Minibinder designs against an FprA family A-type flavoprotein

The target was an FprA family A-type flavoprotein from the TACK group.

Target sequence: MVFMRNVVVLYDSVTGNTAKIAESIVNGLKRGGNVNVILKKVDEKFSLRILNDADLIVLGSPARYANVTPGMHTLITAILEAIELGIINLKGKLFAFFGSYGWDGGIALEKVFNKYAKLMGLKVLLPGFLITETPSENDLKLAEEFGLKLASLLK

Starting binder: MKKGGGGKGKDKKTLKELEKEEQMLMKRLEALFTALYQVVAKLEEVKNSDDGDEEEEEELEYKIGVILIQIKVAKKELKEVREEMKEV

Predicted complex (target, then binder):
Amino acid sequence: MVFMRNVVVLYDSVTGNTAKIAESIVNGLKRGGNVNVILKKVDEKFSLRILNDADLIVLGSPARYANVTPGMHTLITAILEAIELGIINLKGKLFAFFGSYGWDGGIALEKVFNKYAKLMGLKVLLPGFLITETPSENDLKLAEEFGLKLASLLK
Amino acid sequence: MKKGGGGKGKDKKTLKELEKEEQMLMKRLEALFTALYQVVAKLEEVKNSDDGDEEEEEELEYKIGVILIQIKVAKKELKEVREEMKEV
């Protein structure tokens, strides 16, 4: 018997770079099999309640001033507020993250996503998938492999 | 006749009525949180656009302010409902 796992991928993207990474990760997740994937950009319409049914939550953002974008930051704040108010409960769910950065934002993204995961009660599966600037064809191939790896860890 | 614990008007709400109010407020807060992060993400997009639409930026900033006030009010109402539920 094979269980289907629910994966929610939420991302913000300013120039399209993070969106390309997100799509490649989702392709990898789907190729790994036995997953249902919801992919949403932060400004799309969706309910925070989709997180309640997730087995894996994946967040993605480019770096902005040693942090995530304002849109992703506001989403994370909304999630934390919803947890505090009892609207959602994410404790113990699995977490992964990805992003793009310019000069030296990669360490900052790793730190802030790990901090946010802790605050949300999430368990981080892997180091973040973080690339510099515009993703190359090889970067997108590696993003797909990252998604495939995530699917294998859900089994 | 005087009613115990914070009554409003003549009729005291039942626990079932308060639970319905609580659920409505929680759904309202979820919708407001969703609107907030969506508008913030849109504002960033407009700010990084070459078009530089200052009027759209001002409208989005105003909308964010309104949403924040609505969240504050809804959170206060939820707190009050939950306090009243403790006294039923």

Every structure and binding effect described here was computed, not measured.

The first design carried F33A/L36I. All told, it was predicted to bind far more weakly, and no reliable pose emerged. In helix 1, Phe33 had covered the target's Ala78, Glu81, Ala82 and Leu85, while Leu36 met target Thr74. Alanine probably left that largely nonpolar patch bare, though neither swap was tested alone.

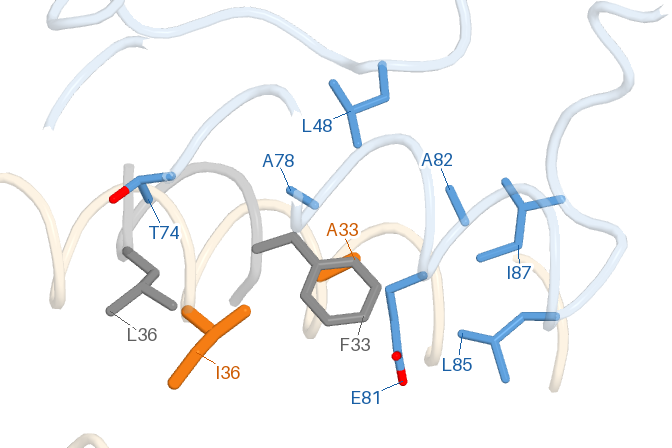
F33A/L36I near target Thr74, Ala78 and Leu85, with old side chains gray, new ones orange and target residues blue. Each close-up shows one of several predicted models, with close polar atoms joined by dashes; the text counts only contacts that most of the models share.

For this binder, E30D/L60Y helped predicted binding, and the design became the parent sequence. In helix 1, Glu30 had hydrogen-bonded to target Ser47 and formed a salt bridge with Arg49. The shorter Asp30 gave up the bridge but kept Ser47 and bonded to the target's Leu48 backbone. Position 60, in helix 2, made no lasting target contact either way, though its contribution could not be excluded.

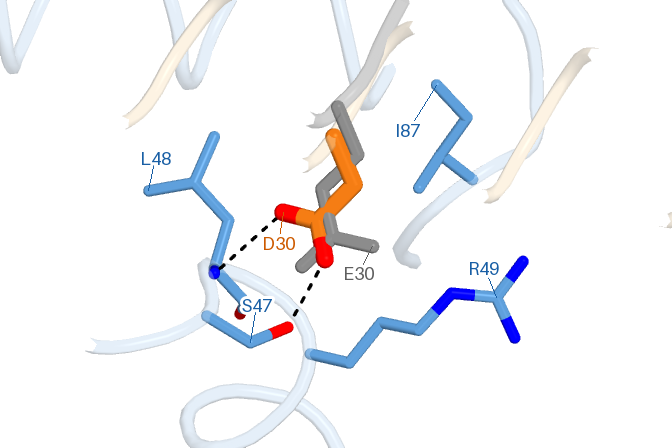
E30D beside target Ser47, Leu48 and Arg49.

With F33K/L78M in place, the binder was expected to bind much worse, and its placement was uncertain. Lysine put a charge where the Phe33 ring had lain against the target's nonpolar patch, which now included Leu48. Leu78, in helix 2, had only grazed target Leu85. Either swap could have been responsible.

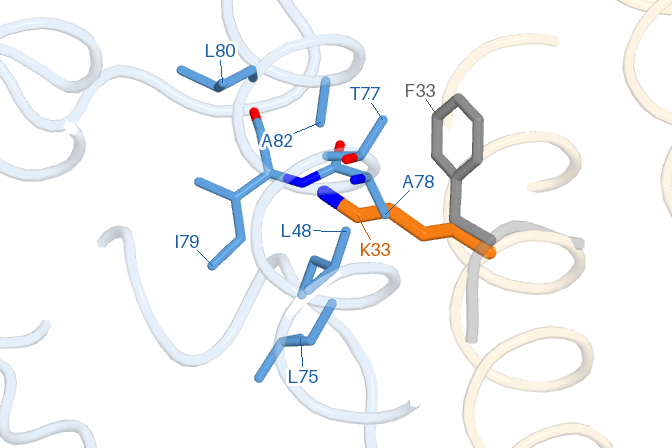
F33K, overlaid on the earlier pose, near target Leu48, Ala78 and Ala82.

F33I/L36Q likely made a far looser binder than the parent sequence, with no dependable pose. Isoleucine kept position 33 hydrophobic but lacked the ring's broad face, and glutamine put a polar group where Leu36 had met target Thr74. Hydrophobicity alone may not have sufficed at 33, but the two effects were inseparable.

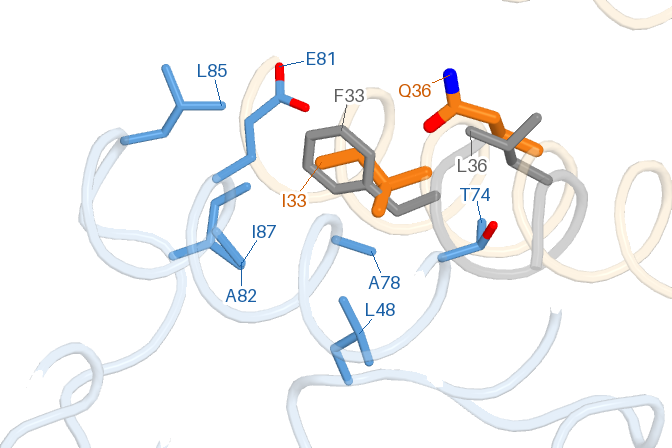
F33I/L36Q near target Thr74, Ala78 and Leu85.

Overall, the D30E/L78K variant was modelled as binding much more weakly and could not be placed with confidence. It replaced Asp30, partner of target Ser47 and Leu48, and charged a position that had skimmed target Leu85. Because the starting binder had docked with Glu30, Lys78 was the likelier cause.

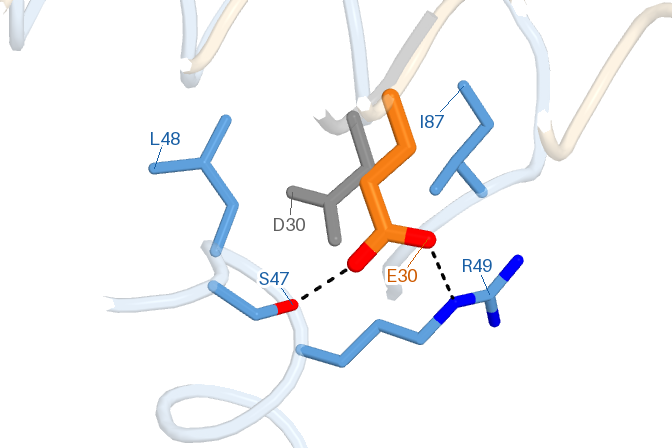
D30E beside target Ser47, Leu48 and Arg49.

A35S improved predicted binding and was carried into the parent sequence. Neither alanine nor serine at this helix 1 position touched the target consistently. The binder's Glu44 regained a contact with target Thr69, but the contacts did not clearly explain the gain.

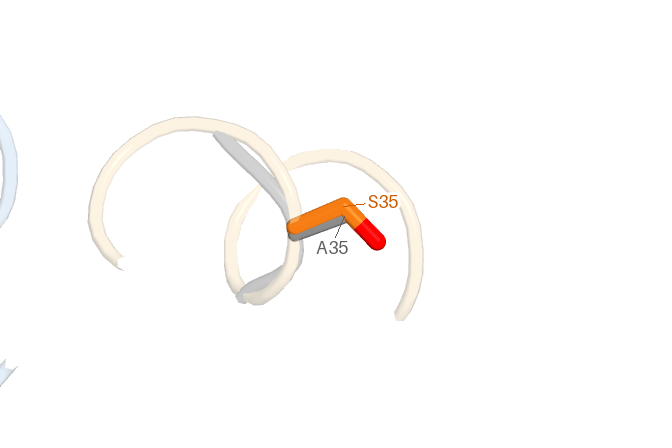
A35S, with no target residue close enough to draw.

With F33M/Y37R, the binder was predicted to bind far worse. Met33 reached only target Ala78 and Glu81, losing Leu48, Ala82 and Leu85. Tyr37, in helix 1, had nestled among target Val42, Phe46, Leu48, Thr74, Leu75 and Ala78. Arg37 hydrogen-bonded to the target backbone at Val42, Glu44 and Phe46, but lay against only Phe46 and Leu75. The polar bonds apparently could not repay the nonpolar contact lost across both positions.

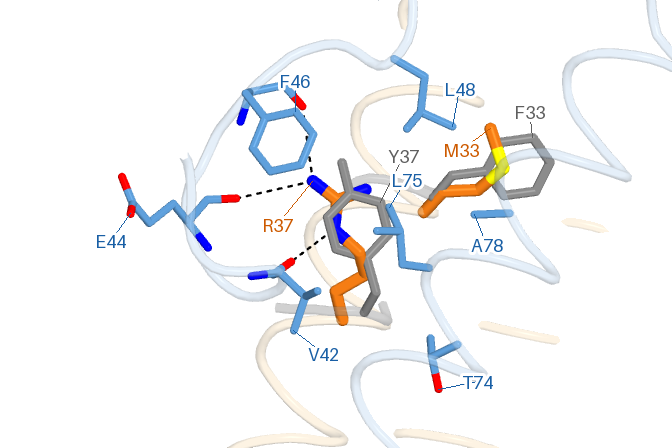
F33M/Y37R among target Val42, Phe46, Leu48 and Ala78.

L78E alone gave a much looser binder in the prediction, without a trustworthy pose. Leu78's marginal contact with target Leu85 hardly explained so large a loss. Since the designs with methionine and lysine there had also fared badly, leucine's shape may have supported the packing of the binder's own helices.

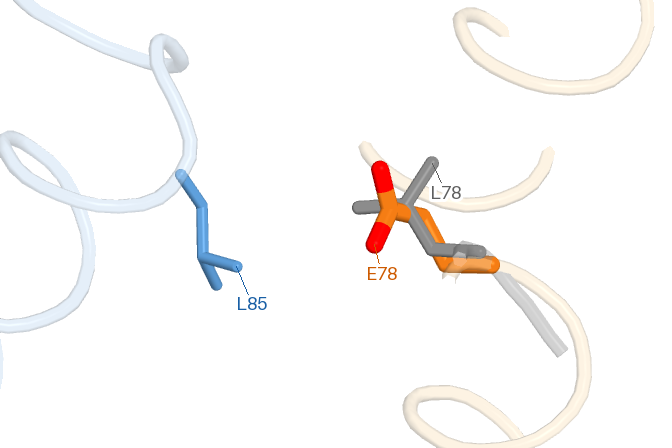
L78E, overlaid on the earlier pose, near target Leu85.

All told, the T34G variant was computed to bind far more strongly, and it became the parent sequence. Thr34, in helix 1, had hydrogen-bonded to the backbone of target Phe46. Gly34 merely brushed Lys45 and Phe46, while the binder's Gln38 gained contact with target Glu44. Removing the side chain may have let the helix settle against this target loop, a fit worth more than the hydrogen bond.

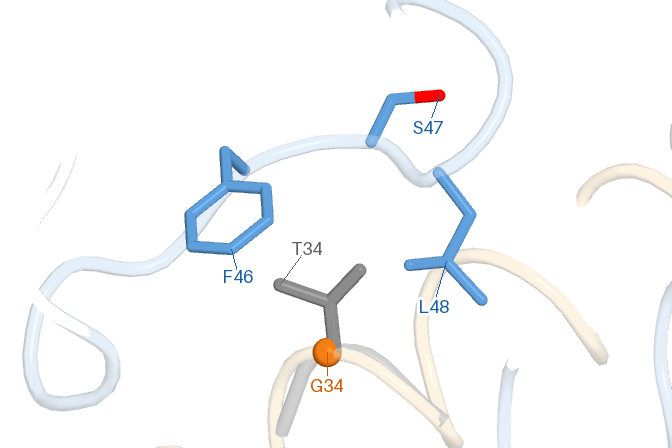
T34G beside target Phe46, Ser47 and Leu48.

For this binder, L29Y severely hindered predicted binding and left the pose unresolved. Leu29, in helix 1, had lightly touched target Leu85 and Ile87. The bulkier tyrosine may have crowded that edge of the interface or disturbed the binder's core.

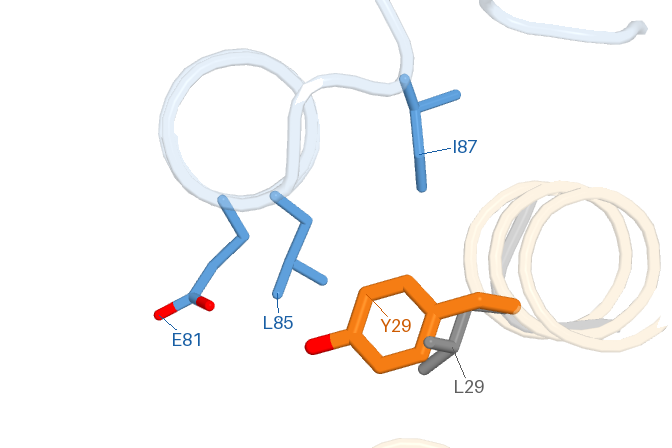
L29Y near target Glu81, Leu85 and Ile87.

With Q23E in place, the binder was expected to bind about the same, and the parent sequence stood. Gln23, in helix 1, had scarcely reached target Arg49, whereas Glu23 formed a salt bridge with it. Such peripheral charge pairs often add little because water competes for both partners.

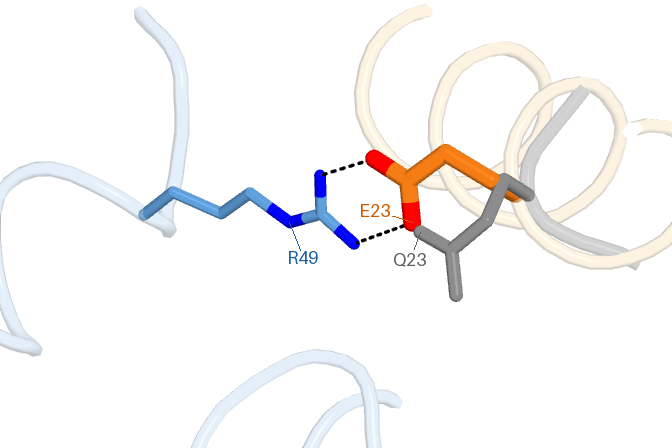
Q23E beside target Arg49.

K27Q likely made the binder neither tighter nor looser and was not kept. Lysine and glutamine at this helix 1 position both made only glancing contact with target Arg49, so any repulsion relieved was presumably small.

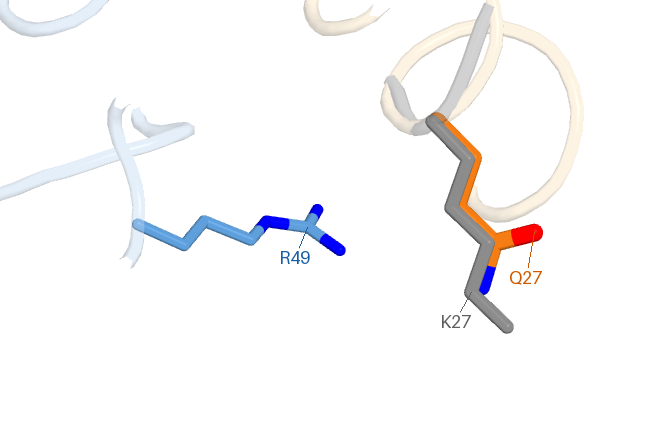
K27Q beside target Arg49.

Taken together, A31E/Y37I/E44D strengthened predicted binding, and all were kept in the parent sequence. All lay in helix 1. Position 31 stayed at the fringe of target Lys45. Ile37 retained target Val42, Thr74, Leu75 and Ala78 but gave up Phe46, including a backbone hydrogen bond, and Leu48. Asp44 preserved Glu44's salt bridge to target Arg64 and its contact with Pro70, although it sat near the like-charged Asp12. These contacts did not account for the gain, and no single swap could be credited, but position 37 evidently did not need a ring.

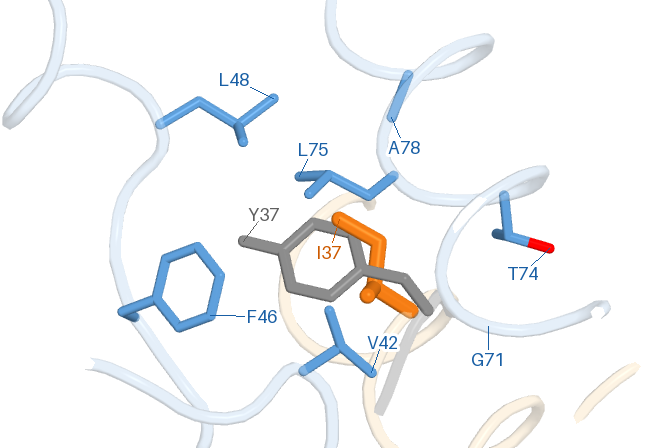
Y37I among target Val42, Thr74, Leu75 and Ala78.

G4H/Q23E was essentially binding-neutral in the prediction and was not retained. Position 4, in the binder's N-terminal loop, had no persistent target contact before or after. Glu23 again turned a faint touch on target Arg49 into a salt bridge, with no evident benefit.

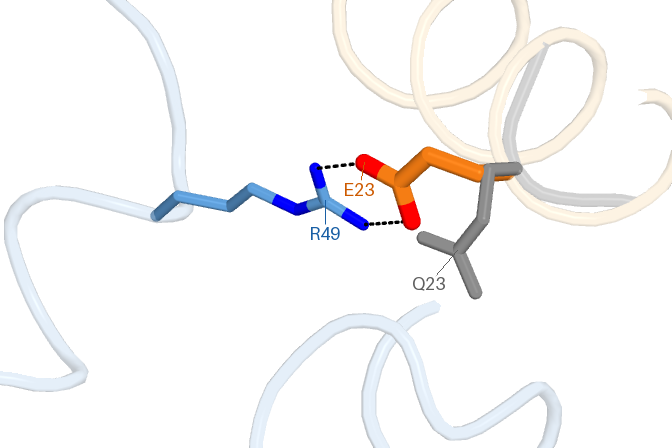
Q23E beside target Arg49.

With K3H, the binder was predicted to bind much the same, leaving the parent sequence unchanged. Neither lysine nor histidine at this N-terminal loop position engaged the target steadily, which fitted the lack of effect.

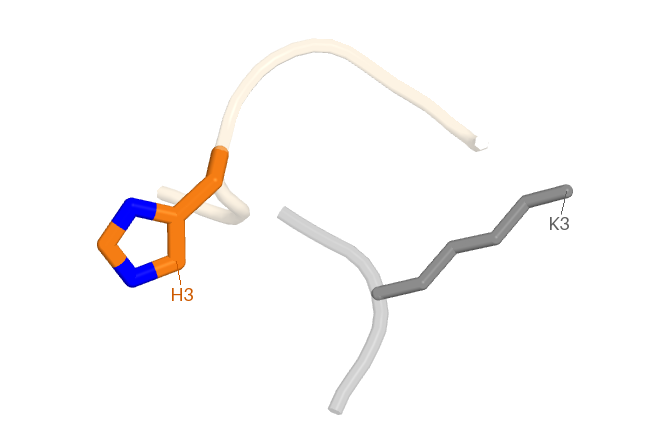
K3H, with the old binder overlaid on the new pose and no target residue close enough to draw.

The best design combined E30D/A31E/T34G/A35S/Y37I/E44D/L60Y. It was predicted to bind far better than the starting binder, with a confidently modelled interface.

Final binder: MKKGGGGKGKDKKTLKELEKEEQMLMKRLDELFGSLIQVVAKLDEVKNSDDGDEEEEEEYEYKIGVILIQIKVAKKELKEVREEMKEV

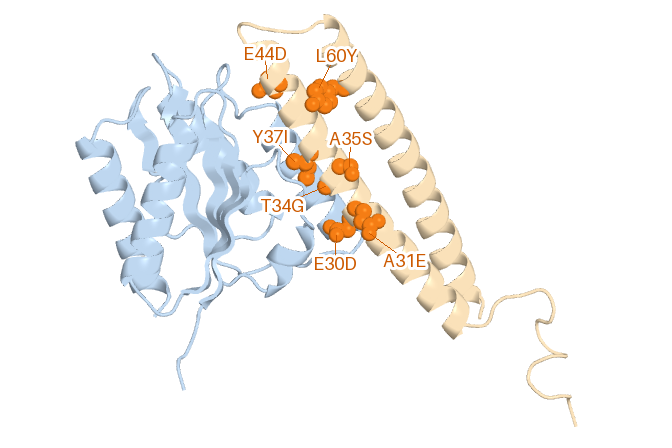
The final complex, with the target pale blue, the binder pale orange and side chains that differ from the start as orange spheres.

The predictions favored a binder whose first helix covered the target's nonpolar surface, with Phe33 over target Leu48, Ala78, Ala82 and Leu85. Beside it, a hydrophobic residue at 37, isoleucine or tyrosine, met target Val42 and Leu75, and Leu36 and Val40 met target Thr74. Facing the target's Lys45–Ser47 loop, they favored glycine at 34 and serine at 35, which hydrogen-bonded to Lys45 in the final model. The best design also used short acids, Asp30 toward target Ser47 and Asp44 toward target Arg64, though neither was tested alone.

The predictions argued against replacing the binder's Phe33, although it was only ever changed in pairs, and against tyrosine at 29 or charge at 78, where leucines were favored despite little target contact. Polar swaps at 36 and 37 appeared only in designs that fared badly. Tuning charges near target Arg49 or altering the binder's N-terminal loop offered no predicted gain.